The starting design was a nanobody directed at a LIM zinc-binding domain-containing protein from Tylenchina, possibly a single domain of it. All structures and binding effects described here are predictions from calculation, not measurements. Residues are numbered sequentially along each chain, not by an antibody scheme.

Target: MNFSSGPRRKICYLCKQPIDVMAPKVEIQRQTVHKECFRCCICDEHLLPGYCAMDDGLCQIDFLFNHFGPLWFCHKHMMLGSGEKLEMLKQKMRNAGVNIA

Starting nanobody: QVQLVESGGGLVQAGGSLRLSCAASGRISSFSTVGWFRQAQGKEREFVATIYSPGGRTYYTNSVKGRFTISRDDATNTVYLQMNSLKPEDTAIYYCAAALRFPASEEYFKSNYNYWGQGTQVTVSS

The two are predicted to dock like this:
Amino acid sequence: MNFSSGPRRKICYLCKQPIDVMAPKVEIQRQTVHKECFRCCICDEHLLPGYCAMDDGLCQIDFLFNHFGPLWFCHKHMMLGSGEKLEMLKQKMRNAGVNIA
Amino acid sequence: QVQLVESGGGLVQAGGSLRLSCAASGRISSFSTVGWFRQAQGKEREFVATIYSPGGRTYYTNSVKGRFTISRDDATNTVYLQMNSLKPEDTAIYYCAAALRFPASEEYFKSNYNYWGQGTQVTVSS
Repeated sequence: MNFSSGPRRKICYLCKQPIDVMAPKVEIQRQTVHKECFRCCICDEHLLPGYCAMDDGLCQIDFLFNHFGPLWFCHKHMMLGSGEKLEMLKQKMRNAGVNIA
Repeated sequence: QVQLVESGGGLVQAGGSLRLSCAASGRISSFSTVGWFRQAQGKEREFVATIYSPGGRTYYTNSVKGRFTISRDDATNTVYLQMNSLKPEDTAIYYCAAALRFPASEEYFKSNYNYWGQGTQVTVSS
């Protein structure tokens, strides 16, 4: 049975799911995300606005984007070159048993 | 390929207990999250419980809080769902799922999990 939608909720840019009105949220680059979703893709550490960065070049790599979503990095990992970040993400995938080319 | 294999399902009387296991072909601790979902006949798949890396924090859907416990044993590379005080409404196919990202909310987030098991049937009789 389908119901009509209730009040509109913002959509989390990272997980693509509605954000409950009462849920903690963060605004970053004009996007809204769950506070809990806002984590470094390498180490899973919570991100702080102003102390994190996205890697636009790596986000263009479809298999990374498909498995990790938008690629945000904490203050420690954001300073790495894109090649180093890529290898760390590939290693995380390999440790989980994901085949990669 | 990542393989997730559930076991421990079966038929149990209401009030009984079952423990589900999810074994992985890769290191279970390398996923950012591992969780359990369930799908009753004619219903959409719904979130049950998740356990996060690092720190091992857990989250549960409201209908199972206090009855179900998710845990992870890195030495055996297995995630468990201990199900106590089972009710007929818990009858469903239970799926193990894993992700390399961190779903945040108690709401249903199947689209955030990239790796899924085949499911194990749990049937709770009256």

The nanobody sat mainly on its CDR1 and CDR3. CDR1 lay against the target's helical N95 and A96, and its S32 hydrogen-bonded to target D44 and K92. CDR3 stretched from target F68 and M93, past R39, to H34, C15 and Q17, then returned to hydrogen-bond with N66 and H67. Each candidate was made from the best design so far, called the parent, and compared with it.

The first candidate changed L to F at position 100 and A to P at position 104, both in CDR3, and predicted affinity increased greatly. Leucine had touched target F68 and M93; phenylalanine kept these and reached H67, K92, A96 and V98, suggesting that the flat ring filled a largely hydrophobic pocket more completely. Proline kept target H34, exchanged C37 for C15, and may have stiffened the loop. The gain belonged to the pair, and both substitutions were carried forward.

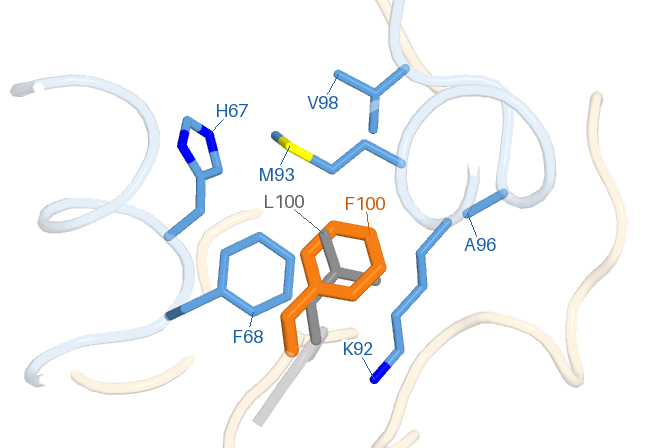
L to F at position 100 among target H67, F68, K92, M93, A96 and V98, with the old side chain gray, the new one orange and target residues blue. Each close-up shows one of several predicted models, with close polar atoms joined by dashes; the description keeps to bonds found in a majority of the models.

Changing S to I at position 32, in CDR1, was disfavored by the calculation. The serine hydroxyl had hydrogen-bonded to target D44 and K92, whereas isoleucine only grazed D44. A salt bridge from binder R57 to target E36 also disappeared. This charged spot apparently suited a small polar group better than a branched hydrocarbon.

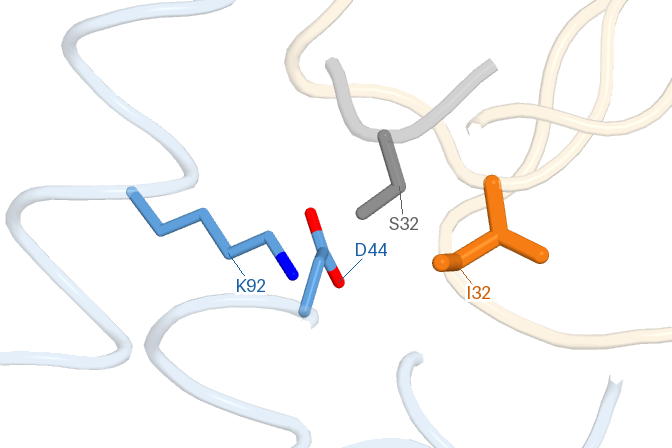
S to I at position 32, beside target D44 and K92.

A candidate combining P to I at position 54, F to Y at position 100 and P to L at position 104 ranked far lower. In the parent, P54 of CDR2 rested on target D44, F100 occupied the pocket, and P104 met target C15 and H34. The variant could not be placed reliably, so its contacts were unknown. Losing the rigidity of the prolines and putting a hydroxyl in the pocket were both plausible causes.

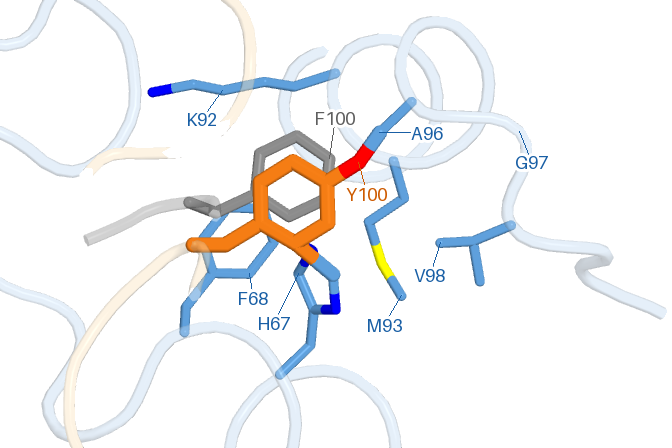
F to Y at position 100, with target H67, F68, K92, M93, A96, G97 and V98.

Returning F to L at position 100 and P to A at position 104, while changing N to L at position 114, came out far behind in the prediction. L100 no longer reached target K92 or V98, and A104 had no stable partner. Leucine at 114 could not replace the amide's hydrogen bond to the backbone of target N66. The nanobody shifted, making some new contacts but loosening CDR1's hold on target N95.

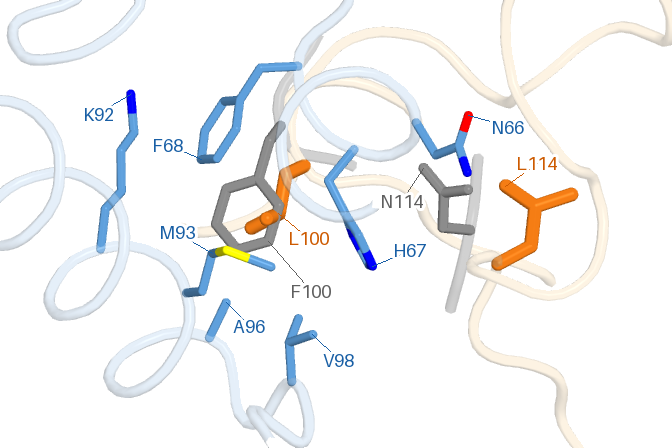
F to L at position 100 and N to L at position 114, with target N66, H67, F68, K92, M93, A96 and V98.

Predicted affinity decreased sharply with Y to T at position 52, F to H at position 100 and Y to N at position 115. Binder Y52 had leaned on target E36, and Y115 had hydrogen-bonded to target H67 while covering V98. No dependable model of the complex emerged. Each substitution traded a large aromatic group for something smaller or more polar, so lost burial was a reasonable explanation, though no position could be singled out.

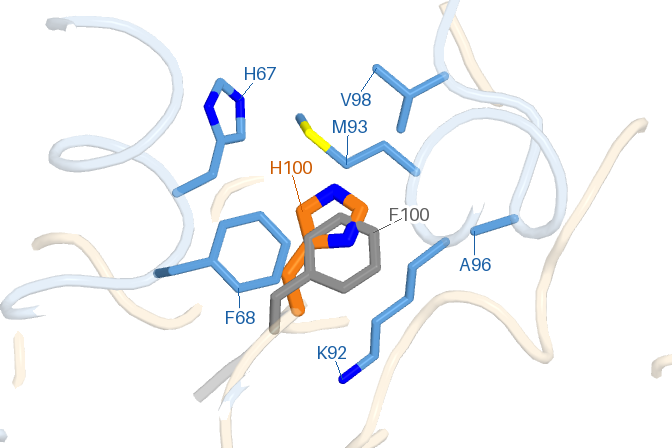
F to H at position 100, with the variant laid onto the parent's pose beside target H67, F68, K92, M93, A96 and V98.

On its own, G to D at position 26 was expected to hurt badly. This CDR1 glycine had only brushed target N95, A96 and G97, yet with aspartate the binding position became uncertain. Such light contact did not explain the loss. There may have been no room for a charged side chain, or the loop may have needed a backbone shape that glycine adopts easily.

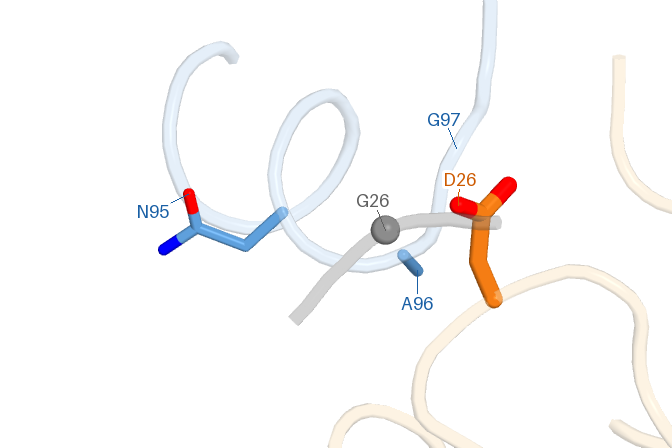
G to D at position 26, near target N95, A96 and G97.

The CDR3 pair of F to L at position 102 and E to Y at position 106 ranked lower. F102 had spanned target R39 and D44, but leucine kept only R39. Tyrosine at 106 removed a negative charge from beside target D20, lay against that residue and hydrogen-bonded to H34. Since that looked helpful, the missing ring at 102 was the likelier cost, although the two were not tested apart.

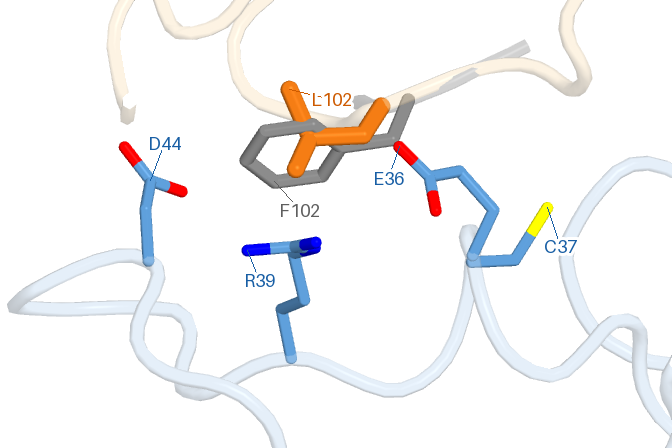
F to L at position 102, with target E36, C37, R39 and D44.

The calculation strongly disfavored P to S at position 54 combined with F to L at position 100 and P to A at position 104. Serine still met target D44, but L100 touched only target F68, A104 held only H34, and binder S32 lost its hydrogen bond to target K92. This again pointed to the value of F100 and P104 as a pair.

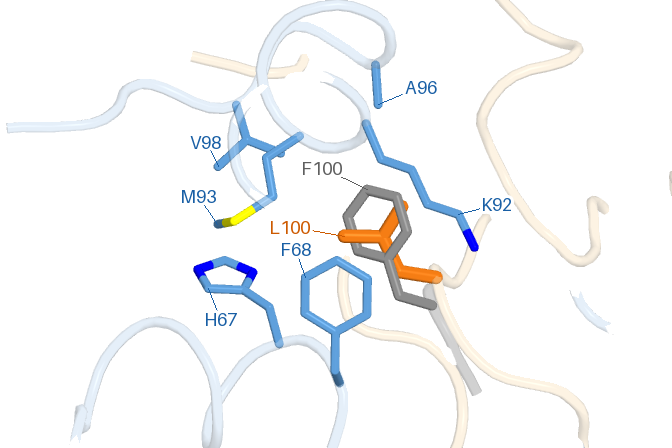
F to L at position 100, with target H67, F68, K92, M93, A96 and V98.

With E to S at position 107, in CDR3, the design came out ahead in the prediction. Glutamate had made no lasting contact, while serine settled against target Q17; binder N114 meanwhile lost its contact with target H67. A short, neutral side chain may have approached the target more easily than a long, charged one that prefers water. This candidate became the parent.

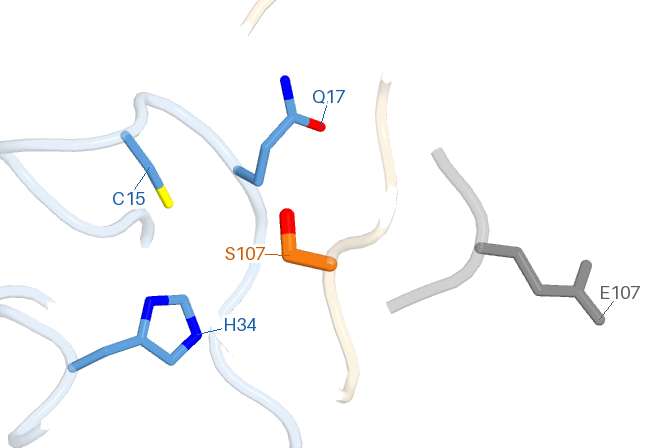
E to S at position 107, with the old binder laid onto the new pose beside target C15, Q17 and H34.

Together, F to Y at position 102, F to T at position 109 and N to S at position 114 ranked far lower. Y102 kept target R39 and D44 and added a hydrogen bond to D44. However, threonine lost the contact that F109 had made with target Q17, and S114 fell short of hydrogen-bonding to the target's N66 backbone. Both shorter side chains seemed unable to reach their partners.

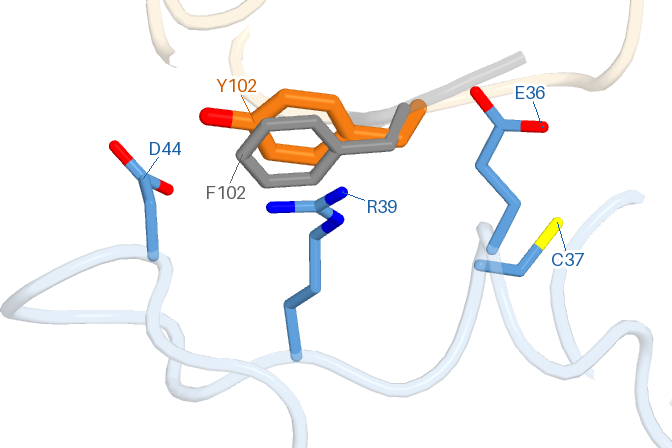
F to Y at position 102, shown with target E36, C37, R39 and D44.

Predicted affinity decreased for P to S at position 54 with F to Y at position 102 and N to S at position 114. Y102 again bonded to target D44 and S114 again lost its bond to N66, while S54 only skimmed target R39 and D44, where proline had rested on D44. This candidate retained F109 and suffered less than the previous one, hinting that the ring against target Q17 mattered.

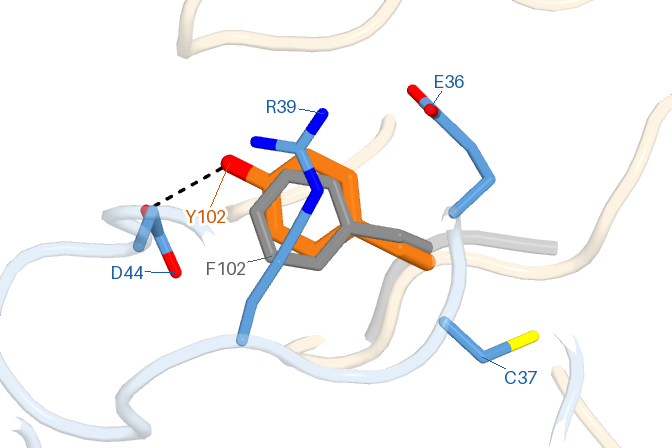
F to Y at position 102, near target E36, C37, R39 and D44.

A candidate with S to D at position 32, F to L at position 100 and P to D at position 104 fell far behind in the prediction. D32 replaced a hydrogen bond to target D44 with a probable repulsion between acids. L100 lost target K92, M93 and A96, though it touched H67, and D104 gave up the proline's contacts with target C15, H34 and C37. The whole nanobody moved, and CDR1 slipped from target N95.

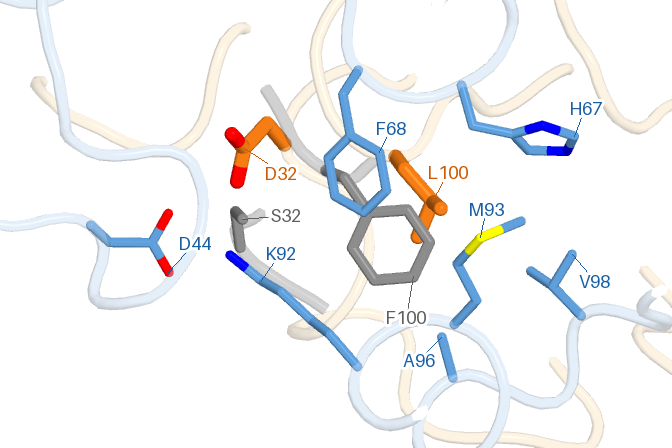
F to L at position 100 and S to D at position 32, with target D44, H67, F68, K92, M93, A96 and V98.

Tested alone, F to Y at position 100 was strongly disfavored by the calculation. Phenylalanine had nestled among target F68, K92, M93, A96 and V98, but the tyrosine variant had no trustworthy placement. The only difference was a hydroxyl, suggesting that the pocket lacked either space or a hydrogen-bonding partner for it. This substitution could have been enough to explain the earlier loss in which it took part.

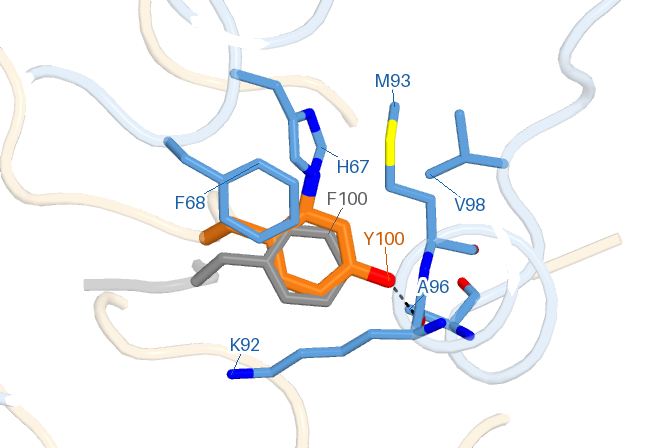
F to Y at position 100, with target H67, F68, K92, M93, A96 and V98.

Pairing P to S at position 54 with F to Y at position 102 was expected to hurt. Y102 once more added a hydrogen bond to target D44, but S54 made only glancing contact, and binder S107 left target Q17. Keeping N114 therefore did not rescue this pair. Loss of the proline's fit or rigidity was a possible cause, though tyrosine could not be excluded.

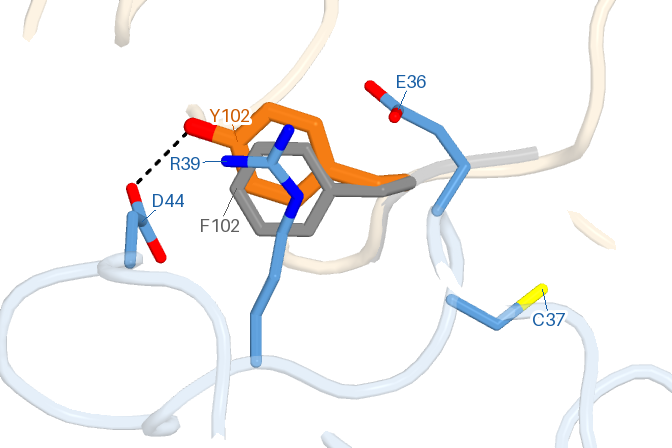
F to Y at position 102, beside target E36, C37, R39 and D44.

Predicted affinity was essentially unchanged by R to K at position 27 and P to Y at position 104, and the parent was kept. Lysine preserved CDR1's hydrogen bond to target N95, as expected for a bond between backbones. Y104 retained target H34 and exchanged C15 and C37 for E36, while binder N112 gained a hydrogen bond to the C15 backbone. Proline thus seemed not to be the only workable ring at 104.

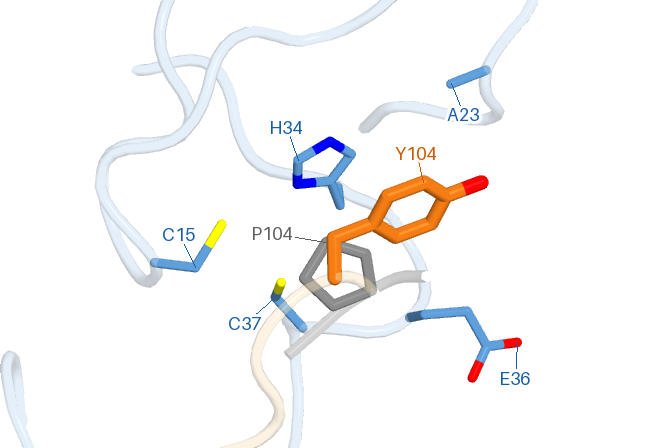
P to Y at position 104, with target C15, A23, H34, E36 and C37.

A candidate with A to T at position 99, F to Y at position 102 and Y to L at position 108 ranked higher. Neither 99 nor 108 made steady target contact before or after. Y102 now hydrogen-bonded to target R39 and lay against E36, leaving D44. Binder P104 and S105 also engaged target E36, although binder R57 came near the like-charged target R39. Because Y102 had appeared in lower-ranking candidates, it could not take the credit alone; the other substitutions may have reshaped CDR3 around it. All three were kept.

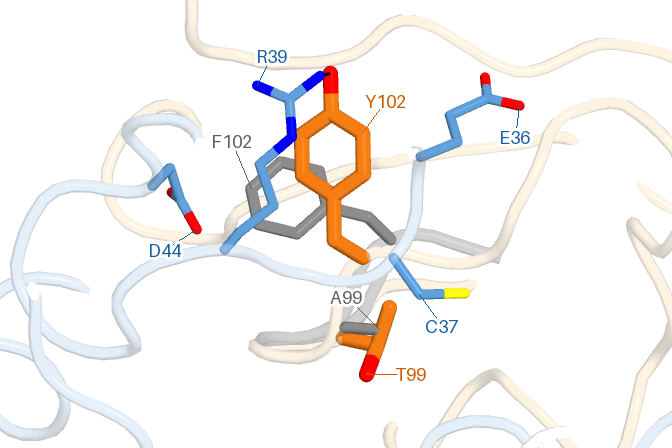
F to Y at position 102 and A to T at position 99, with target E36, C37, R39 and D44.

This was the best design overall, with a confidently modelled interface and a predicted affinity far above the start. It carried T99, F100, Y102, P104, S107 and L108.

Final nanobody: QVQLVESGGGLVQAGGSLRLSCAASGRISSFSTVGWFRQAQGKEREFVATIYSPGGRTYYTNSVKGRFTISRDDATNTVYLQMNSLKPEDTAIYYCAATFRYPPSESLFKSNYNYWGQGTQVTVSS

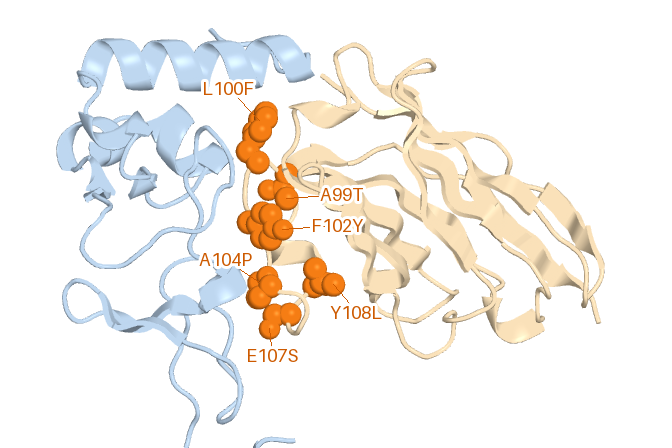
The final complex, with the target pale blue, the binder pale orange and side chains that differ from the start as orange spheres.

For this target, the predictions favored phenylalanine at binder position 100, in the pocket formed by target F68, K92, M93, A96 and V98. Tyrosine there was strongly disfavored, as was every combination containing leucine or histidine. The better designs also had an aromatic ring at 102 against target R39, proline or possibly tyrosine at 104 against target H34, and serine rather than glutamate at 107 beside target Q17.

The calculations further favored keeping binder G26 free of a side chain like aspartate, and S32 small, polar and uncharged beside target D44. Evidence for retaining binder P54, F109, N114 and Y115 was weaker, coming only from combined substitutions. The main things to avoid, as modelled, were a polar group in the hydrophobic pocket, an acid at 26 or 32, and shortening the side chains that reached target Q17, N66 and H67.